A tryptophan sits on one strand of our site, offering an antibody a broad ring to pack against. Nearby lie a valine, a phenylalanine and an acidic loop. The target is a DNA-binding response regulator from an unclassified Alcanivorax, possibly just one domain of it.

Here is the target: MRCALERVRPEEPQWESVGKLVLCDHSMAAFYQETDLGLTNTEFRLLQVLLEHRGAVLSKPFLYQAVLHRGCGRHDRSLDLHISHVRRKLRDAGAAESAVRTVWGQGYPLITDNL

And here is the starting antibody Fv: VH: QVQLQQSGADLVRPGASVKLSCTASGFKFSYLYIHWVKQRPEQGLEWIGRIDLSSGEAKYAPKFQDKATLTADTSSNTAYLQLSSLTSEDTAVYYCGRLAPEPSWGQGTTLTVSS VL: DIVMTQSQKLMSTSVGDRVSITCKASQIVGRNVAWYQQKPGQSPKPLIYLAKNRNTGVPDRFTGSGSGTDFTLTINNVQSDDLADYFCLQDQQLPVTFGAGTKLELK

Modelled complex:
Amino acid sequence: MRCALERVRPEEPQWESVGKLVLCDHSMAAFYQETDLGLTNTEFRLLQVLLEHRGAVLSKPFLYQAVLHRGCGRHDRSLDLHISHVRRKLRDAGAAESAVRTVWGQGYPLITDNL
Amino acid sequence: QVQLQQSGADLVRPGASVKLSCTASGFKFSYLYIHWVKQRPEQGLEWIGRIDLSSGEAKYAPKFQDKATLTADTSSNTAYLQLSSLTSEDTAVYYCGRLAPEPSWGQGTTLTVSS
Amino acid sequence: DIVMTQSQKLMSTSVGDRVSITCKASQIVGRNVAWYQQKPGQSPKPLIYLAKNRNTGVPDRFTGSGSGTDFTLTINNVQSDDLADYFCLQDQQLPVTFGAGTKLELK
Repeated sequence: MRCALERVRPEEPQWESVGKLVLCDHSMAAFYQETDLGLTNTEFRLLQVLLEHRGAVLSKPFLYQAVLHRGCGRHDRSLDLHISHVRRKLRDAGAAESAVRTVWGQGYPLITDNL
Repeated sequence: QVQLQQSGADLVRPGASVKLSCTASGFKFSYLYIHWVKQRPEQGLEWIGRIDLSSGEAKYAPKFQDKATLTADTSSNTAYLQLSSLTSEDTAVYYCGRLAPEPSWGQGTTLTVSS
Repeated sequence: DIVMTQSQKLMSTSVGDRVSITCKASQIVGRNVAWYQQKPGQSPKPLIYLAKNRNTGVPDRFTGSGSGTDFTLTINNVQSDDLADYFCLQDQQLPVTFGAGTKLELK
């Protein structure tokens, strides 16, 4: 005889924050000043990886592997597009215009000083 | 988990002012908006406004701009709702709450305005 | 102001049933809708945020769905403890606005 058990969501959702930016891993949502950035799952993972290594310049090869789980093809602009979308969604929520920067020839860091 | 503790019930006369409090604890963020909501049995829920606990910056619903004043004491993580020129229409239960990333609400404060 | 409309004010159901409560926004609110449960004499209890994510401690028989303007709270295997008022709200833009509520009662 099988007992019916009511399911509940686990306690303690994982959150990370820096300044006014909050990332919620359970919902895969990011907020700036309580404004939902509306990130896609890929954009959320990109921002999450940048936050984990905040201040460090992360190379394109590293980010392709960590976020997209593949290498970068020759005319592949997928990462650059995701970076662009994350920048715009941060700006639209009121964050500093270029918290995600480009370091030519090296990669992308998240700069948190003005978040 | 954010916990919100509200001040106790109050009975006041028409024309007076009252100041309700909401103390936040258990938060991990450097940033927290506290929202205030009015509930009357026949009128449902009405948003009054929100305040940033760290800066004291507030925004109001137009209906409440001349009725409500939101303030904060950052050293005690306490938000205040002051209601002025009280009338019977101000008799209600008042809630404070966080809406993001995961909602959490206080227990409510009953205000009765009576001659 | 964005109007949140719950077209059914009262729904009668039986224990074990599946119930769907709807909420329609007058403008696009994306996924920025939450659902609340409230019992007489109690404060609102958060159930769902960002349209589909359960709050901590909420049973998985509560599910949320929808995006844009049309949102649904579904309660599977209704229990007597689920008899309450249910409200939606949007926080896409200020002022935050609430539905008028749907009361769920046993038949």

Numbering runs sequentially along each chain, with no antibody scheme. Every structure and every shift in binding is computed, and none has been checked by measurement. We compare each mutant with the reference, the best design so far. Contact partners are always the target's residues.

## Mutant 1

We begin with heavy-chain H35N/E102L and light-chain N53L. His35 hydrogen-bonds to Glu34, Glu102 grazes Pro13 and Trp15, and Asn53 rests on Ser27.

Computed binding is essentially unchanged. Asn35 keeps the hydrogen bond and Leu102 packs on Trp15, while contact with Ser27 fades. Gains and losses may cancel.

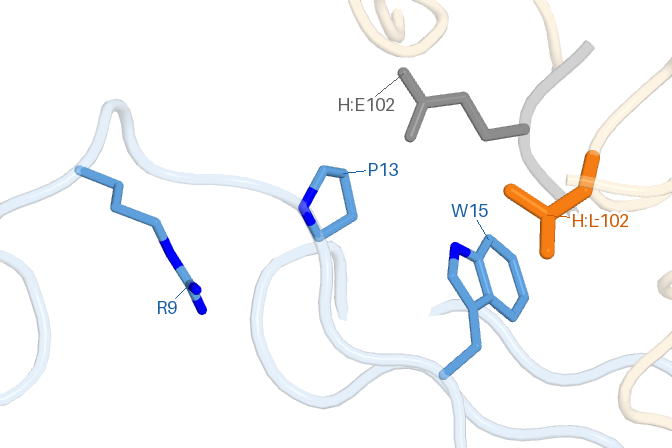
Heavy-chain E102L beside Pro13 and Trp15, with the old side chain gray, the new one orange and target residues blue. Only one of the repeated predictions is pictured each time, with dashes for its possible hydrogen bonds; a bond that most other predictions lack is treated as absent in the text.

## Mutant 2

Next comes heavy-chain S30D/E102Q. Ser30 hydrogen-bonds to the Gly19 backbone, and Glu102 only skims Pro13 and Trp15.

The calculation has no real preference. Asp30 merely rests on Gly19, and Gln102 settles on Trp15, suggesting that the serine's bond is dispensable.

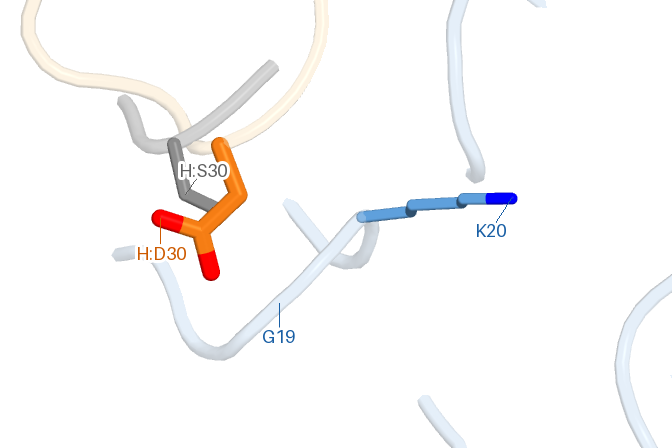
Heavy-chain S30D near Gly19 and Lys20.

## Mutant 3

Heavy-chain E102L now joins light-chain R31T/Y49P/R54E. Glu102 borders Trp15, Arg31 forms a salt bridge with Asp36, framework Tyr49 packs on Ser27, and Arg54 brushes His26.

This mutant underperforms in silico. Leu102 reaches Trp15, but the pose shifts, Thr31 scarcely meets Asp36, and Pro49 and Glu54 have no steady partner. Losing the salt bridge and the tyrosine ring plausibly loosens the light chain's hold.

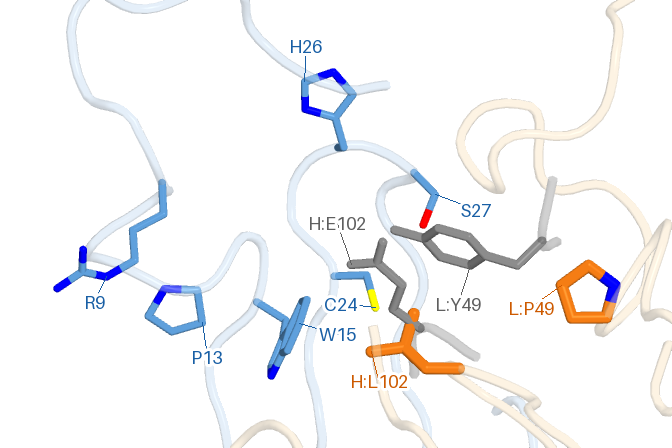
Heavy-chain E102L and light-chain Y49P, with Trp15, Cys24 and Ser27.

## Mutant 4

Take heavy-chain F29L/Y31L/P101A with light-chain L50V. Phe29 covers Trp15, Ser17 and Val22, and Tyr31 lies against Lys20 and Gln33. Pro101 touches Trp15 and Phe31, while Leu50 touches Phe31 and Asp36.

Computed binding goes down sharply, and no reliable pose emerges. Every replacement is smaller, so together they probably remove too much packing surface.

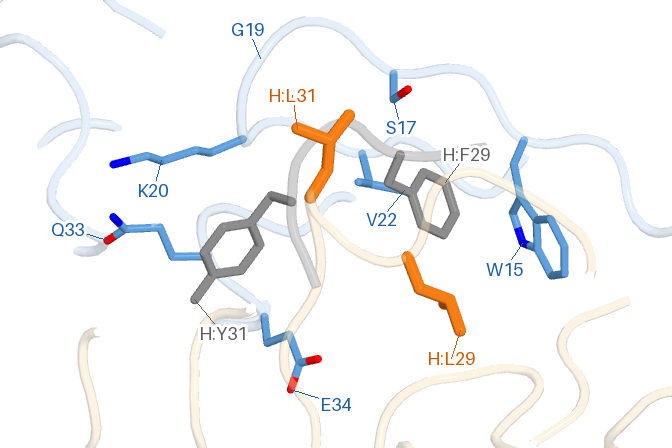
Heavy-chain F29L/Y31L laid onto the reference pose, near Trp15, Lys20, Val22 and Gln33.

## Mutant 5

Here we have heavy-chain Y33D and light-chain L50Y/R54Y. Tyr33 packs on Gln33 and Glu34, Leu50 on Phe31 and Asp36, and Arg54 just reaches His26.

The calculation strongly disfavors it and cannot place the antibody with confidence. Asp33 might repel Glu34, or Tyr50 might crowd the leucine's slot.

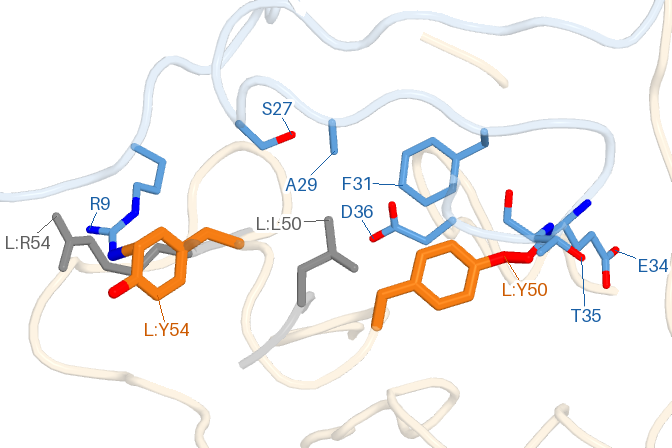
Light-chain L50Y/R54Y, with Ser27, Phe31 and Asp36.

## Mutant 6

Consider heavy-chain Y31F/E102Q with light-chain V96Y. Tyr31 leans on Lys20 and Gln33, Glu102 skirts Trp15, and Val96 has no steady contact.

The combination is predicted to improve binding and becomes the reference. Heavy-chain Phe31 adds Val22 to its partners, Gln102 packs on Trp15, and Tyr96 grazes Glu34. Light-chain Tyr49 gains a hydrogen bond to Ser27, though heavy-chain Ala100 loosens its packing. Dropping the hydroxyl may suit the nonpolar valine, but we cannot apportion the credit.

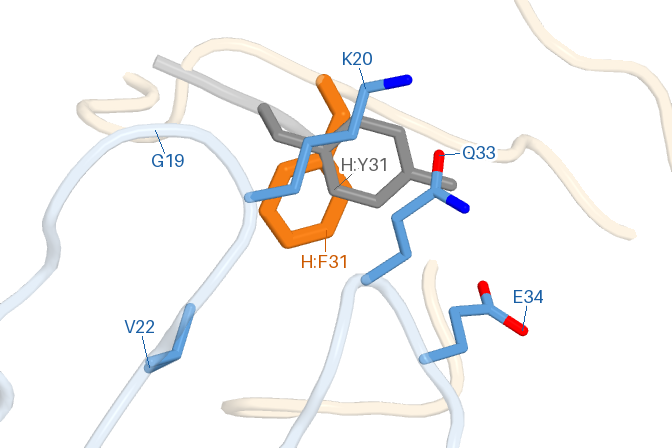
Heavy-chain Y31F among Lys20, Val22 and Gln33.

## Mutant 7

Now we pair heavy-chain S30N with light-chain L94F. Ser30 bonds to the Gly19 backbone, and Leu94 has no lasting partner.

This mutant outperforms the reference in silico, so both mutations carry forward. Asn30 rests on Gly19 without the hydrogen bond, and Phe94 just reaches Glu34. Such light contacts do not explain the gain.

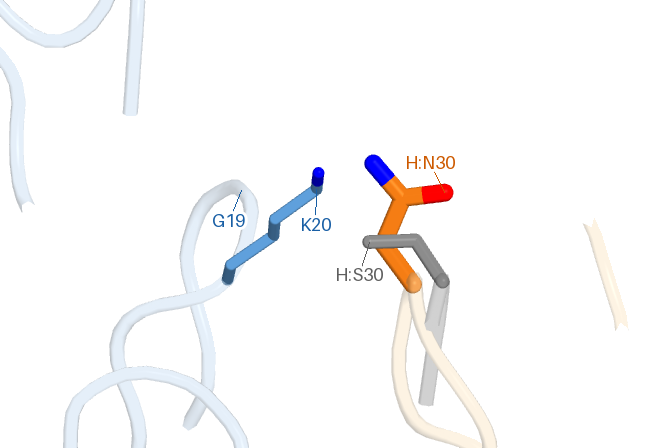
Heavy-chain S30N beside Gly19 and Lys20.

## Mutant 8

The mutations are heavy-chain F29L/Y33G and light-chain L50I/T56D. Phe29 covers Trp15 and Val22. Tyr33 packs on Gln33 and Glu34, and here also hydrogen-bonds to Gln33. Leu50 spans Phe31 and Asp36, while Thr56 brushes Glu11 and Pro13.

It is predicted to bind far more weakly, in a shifted pose. Leu29 keeps its partners, but Gly33 offers only a backbone bond to Glu34. Ile50 loses Asp36, Asp56 drifts clear, and light-chain Tyr49 releases Trp15 and Ser27. The gap left by Tyr33 is a likely contributor.

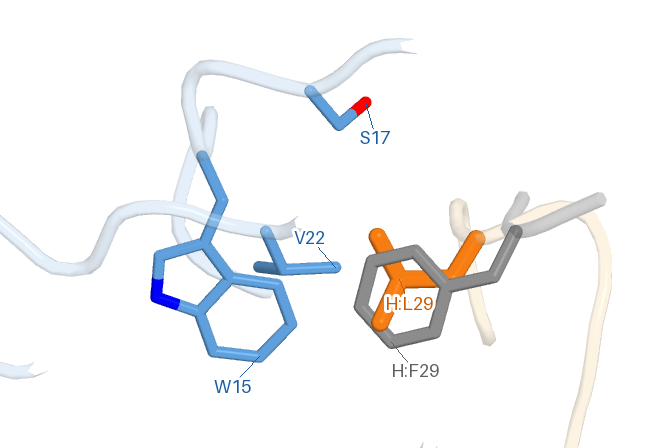
Heavy-chain F29L with Trp15, Ser17 and Val22.

## Mutant 9

We turn to light-chain R31F/Y49I/R54N. Arg31 pairs with Asp36 and touches Gly38. Tyr49 packs on Trp15 and Ser27, hydrogen-bonding to the serine, and Arg54 skims Glu11.

These mutations are predicted to impair binding severely, leaving no trustworthy pose. Phenylalanine cannot form the salt bridge, nor isoleucine the hydrogen bond, which may explain the loss.

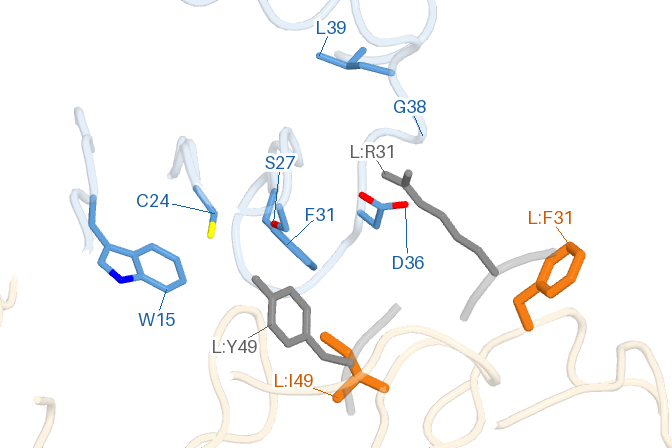
Light-chain R31F/Y49I, with Trp15, Ser27 and Asp36.

## Mutant 10

Now take heavy-chain F29Y and light-chain G30K. Phe29 sits on Trp15 and Val22, and Gly30 has no steady contact.

Computed binding drops steeply. Tyr29 exchanges Trp15 for Ser17 while keeping Val22, and Lys30 finds no partner. Leaving the tryptophan could be costly, though that is a thin explanation for so large a fall.

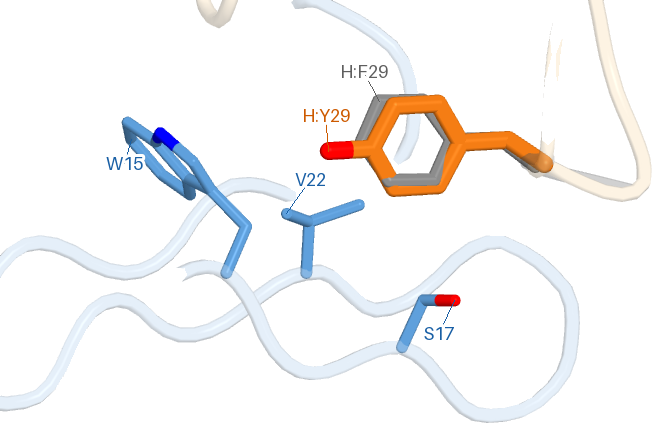
Heavy-chain F29Y near Trp15, Ser17 and Val22.

## Mutant 11

In light-chain R31Q/Y49R/Y96F, we change the arginine on Asp36 and Gly38, the tyrosine on Trp15 and Ser27, and the tyrosine grazing Glu34.

The mutant underperforms badly in silico. The pose shifts, with Arg49 packing on Phe31 and taking over the Asp36 salt bridge. Gln31 and Phe96 lack steady contacts, and light-chain Leu50 and Asn53 slip off Phe31 and Ser27. Relocating the charge apparently cannot replace the original arrangement.

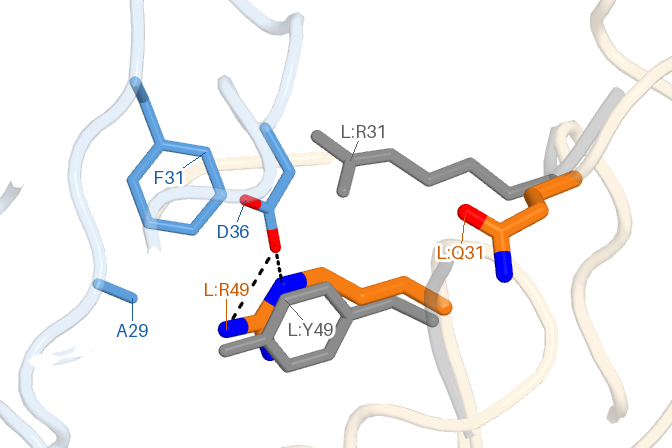
Light-chain R31Q/Y49R near Ala29, Phe31 and Asp36, with the old binder laid onto the new pose.

## Mutant 12

Light-chain N32I/T56A/F94M changes residues at the rim. Asn32 brushes Asp36, Thr56 brushes Glu11 and Pro13, and Phe94 brushes Glu34.

It is heavily disfavored by the calculation, with no dependable pose. The faint original contacts do not account for this. Perhaps these residues support the antibody's loops.

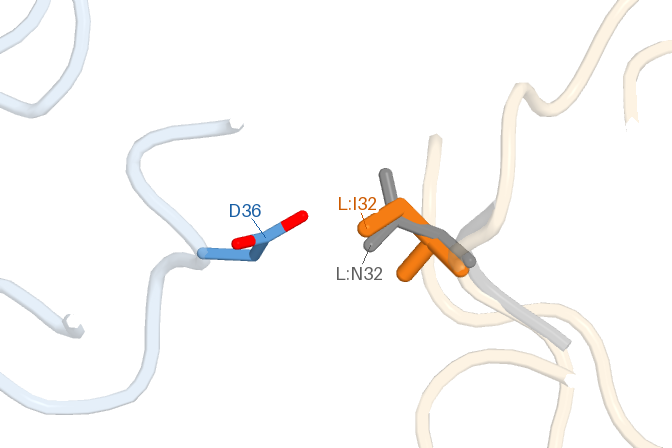
Light-chain N32I laid onto the reference pose beside Asp36.

## Mutant 13

Heavy-chain F31Y restores the starting tyrosine, alongside light-chain Y49W. The antibody's Phe31 contacts Lys20, Val22 and Gln33, and Tyr49 holds Trp15 and Ser27.

Predicted binding is much weaker. Tyr31 bonds to the Gln33 backbone but loses Val22, as does heavy-chain Pro101. Trp49 spreads onto Ala29 and the target's Phe31 but lacks the Ser27 hydrogen bond. Those losses seem to outweigh the added surface.

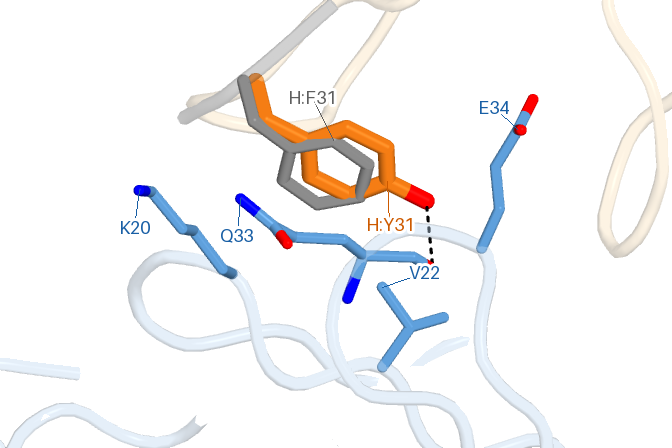
Heavy-chain F31Y with Lys20, Val22 and Gln33.

## Mutant 14

Here are heavy-chain F29Y/A100Q and light-chain G30K/D91T. Phe29 covers Trp15 and Val22, Ala100 hardly reaches Phe31 and Glu34, and neither Gly30 nor Asp91 has a steady contact.

Computed binding goes up, and all four mutations enter the reference. Tyr29 again lies on Ser17 and Val22. Gln100 packs on Phe31 and Glu34 and hydrogen-bonds to the Glu34 backbone, while Lys30 and Thr91 stay clear.

Only A100Q/D91T separates this from mutant 10, so that pair makes the difference. Glutamine probably fills space that alanine leaves open, and removing Asp91 may ease repulsion from the acidic loop.

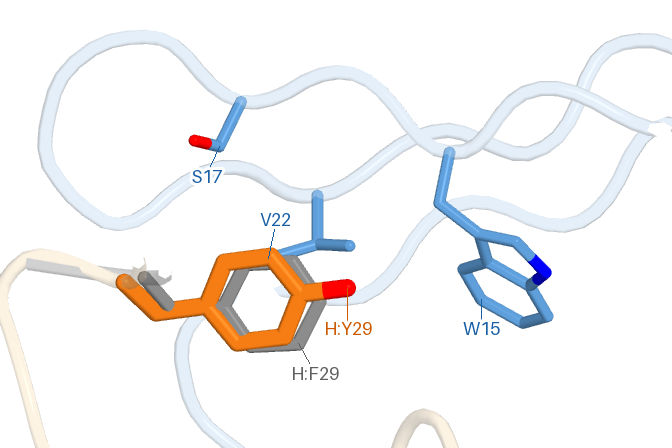
Heavy-chain F29Y alongside Trp15, Ser17 and Val22.

## Mutant 15

Next, heavy-chain Y33H comes with light-chain R31Q/Y49L/L50E. Tyr33 holds Gln33 and Glu34, Arg31 pairs with Asp36, Tyr49 engages Trp15 and Ser27, and Leu50 lies on Phe31 and Asp36.

The set is predicted to impair binding greatly, and no convincing pose appears. Swapping out both tyrosines, removing a positive charge and adding a negative one near Asp36 could all contribute.

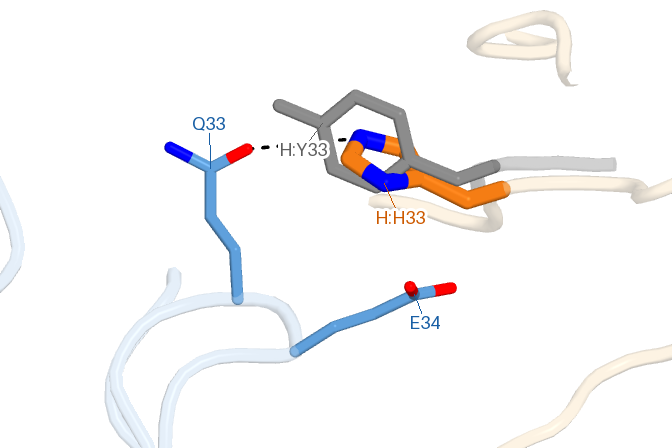
Heavy-chain Y33H beside Gln33 and Glu34.

## Mutant 16

Heavy-chain Q100K/Q102L replaces the glutamine on Phe31 and Glu34 and the glutamine on Trp15.

Computed binding goes down a long way. Yet Lys100 keeps the packing and the backbone bond, and Leu102 stays on Trp15, so the contacts offer no explanation. Since Leu102 is tolerated in mutant 1, we might suspect the cost of burying lysine's charge without a salt bridge.

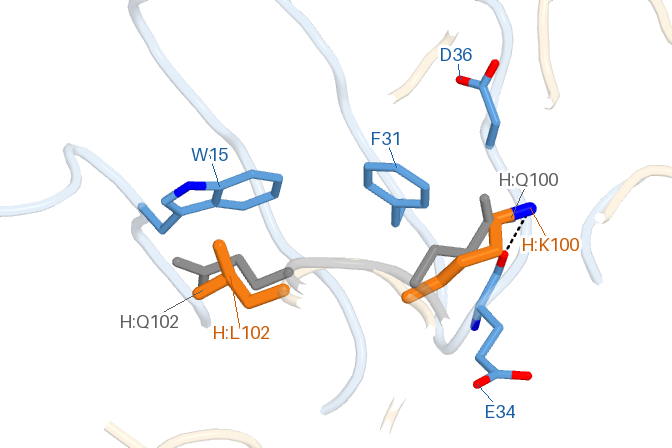
Heavy-chain Q100K/Q102L, with Trp15, Phe31 and Glu34.

## Mutant 17

Consider heavy-chain K28T/N30D. Lys28 skims Trp15 and Ser17, and Asn30 now only grazes Gly19 and Lys20.

The two designs are about level in silico, so the reference stays. Thr28 brushes Ser17 and Asp30 rests on Gly19. This edge appears tolerant, as in mutant 2.

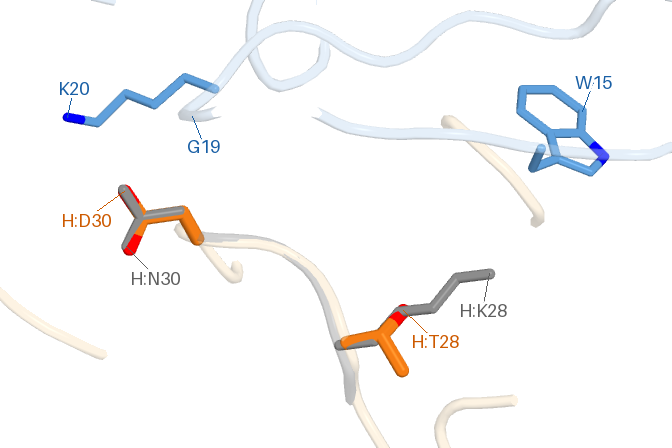
Heavy-chain K28T/N30D near Trp15, Gly19 and Lys20.

## Mutant 18

We come to light-chain Y49I/L50D/F94Y. Tyr49 engages Trp15 and Ser27, Leu50 packs on Phe31 and Asp36, and Phe94 grazes Glu34.

The calculation disfavors it by a wide margin. Ile49 scarcely reaches Trp15, Asp50 puts its negative charge against Asp36, and Tyr94 remains marginal. Heavy-chain Arg50 also loses a salt bridge to Glu34. Repulsion and lost packing probably act together.

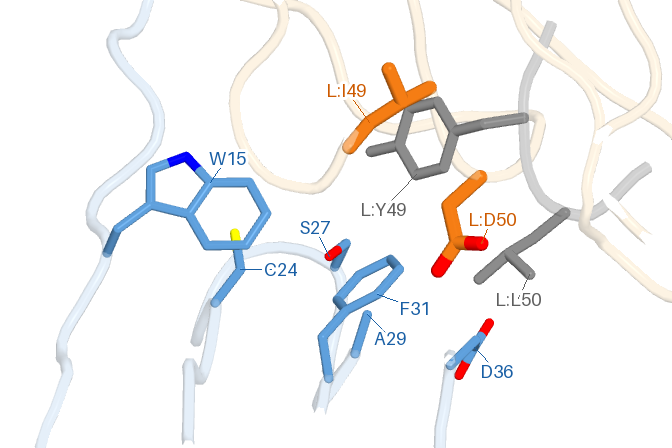
Light-chain Y49I/L50D, with Trp15, Ser27, Phe31 and Asp36.

## What this target wants

The best design is mutant 14, which is predicted to bind far more tightly than the start, with a confidently modelled interface. It carries heavy-chain F29Y/S30N/Y31F/A100Q/E102Q and light-chain G30K/D91T/L94F/V96Y.

Its sequence is: VH: QVQLQQSGADLVRPGASVKLSCTASGFKYNFLYIHWVKQRPEQGLEWIGRIDLSSGEAKYAPKFQDKATLTADTSSNTAYLQLSSLTSEDTAVYYCGRLQPQPSWGQGTTLTVSS VL: DIVMTQSQKLMSTSVGDRVSITCKASQIVKRNVAWYQQKPGQSPKPLIYLAKNRNTGVPDRFTGSGSGTDFTLTINNVQSDDLADYFCLQTQQFPYTFGAGTKLELK

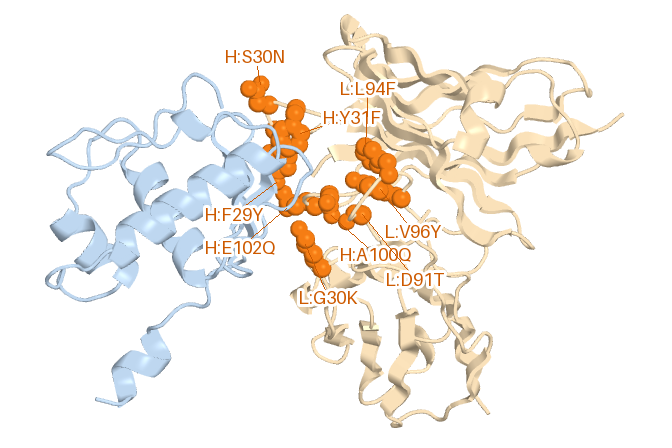
The final complex, with the target pale blue, the binder pale orange and the side chains that differ from the start as orange spheres.

On the target's strands, the predictions favor close packing. Heavy-chain Tyr29 and Phe31 bring aromatic rings to Val22, Pro101 meets Trp15, Val22 and the target's Phe31, and neutral Gln102 lies on Trp15. The light chain adds Tyr49, with a ring for Trp15 and a hydroxyl for Ser27, Asn53 on that serine, and nonpolar Leu50 against Phe31.

At the acidic loop, they favor hydrogen bonds and well-placed positive charges. Heavy-chain Tyr33 bonds to Gln33, while His35, Arg50 and Gln100 engage Glu34. Light-chain Arg31 pairs with Asp36. Heavy-chain positions 28 and 30 appear to accept various polar side chains.

Because the mutations come in groups, the warnings are inferences. The predictions argue against shrinking the central packing residues, replacing heavy-chain Tyr33 or light-chain Arg31, Tyr49 or Leu50, and putting acids beside Glu34 or Asp36. Positive charge needs care too, since the mutants with heavy-chain Lys100 or light-chain Arg49 both fare poorly in silico.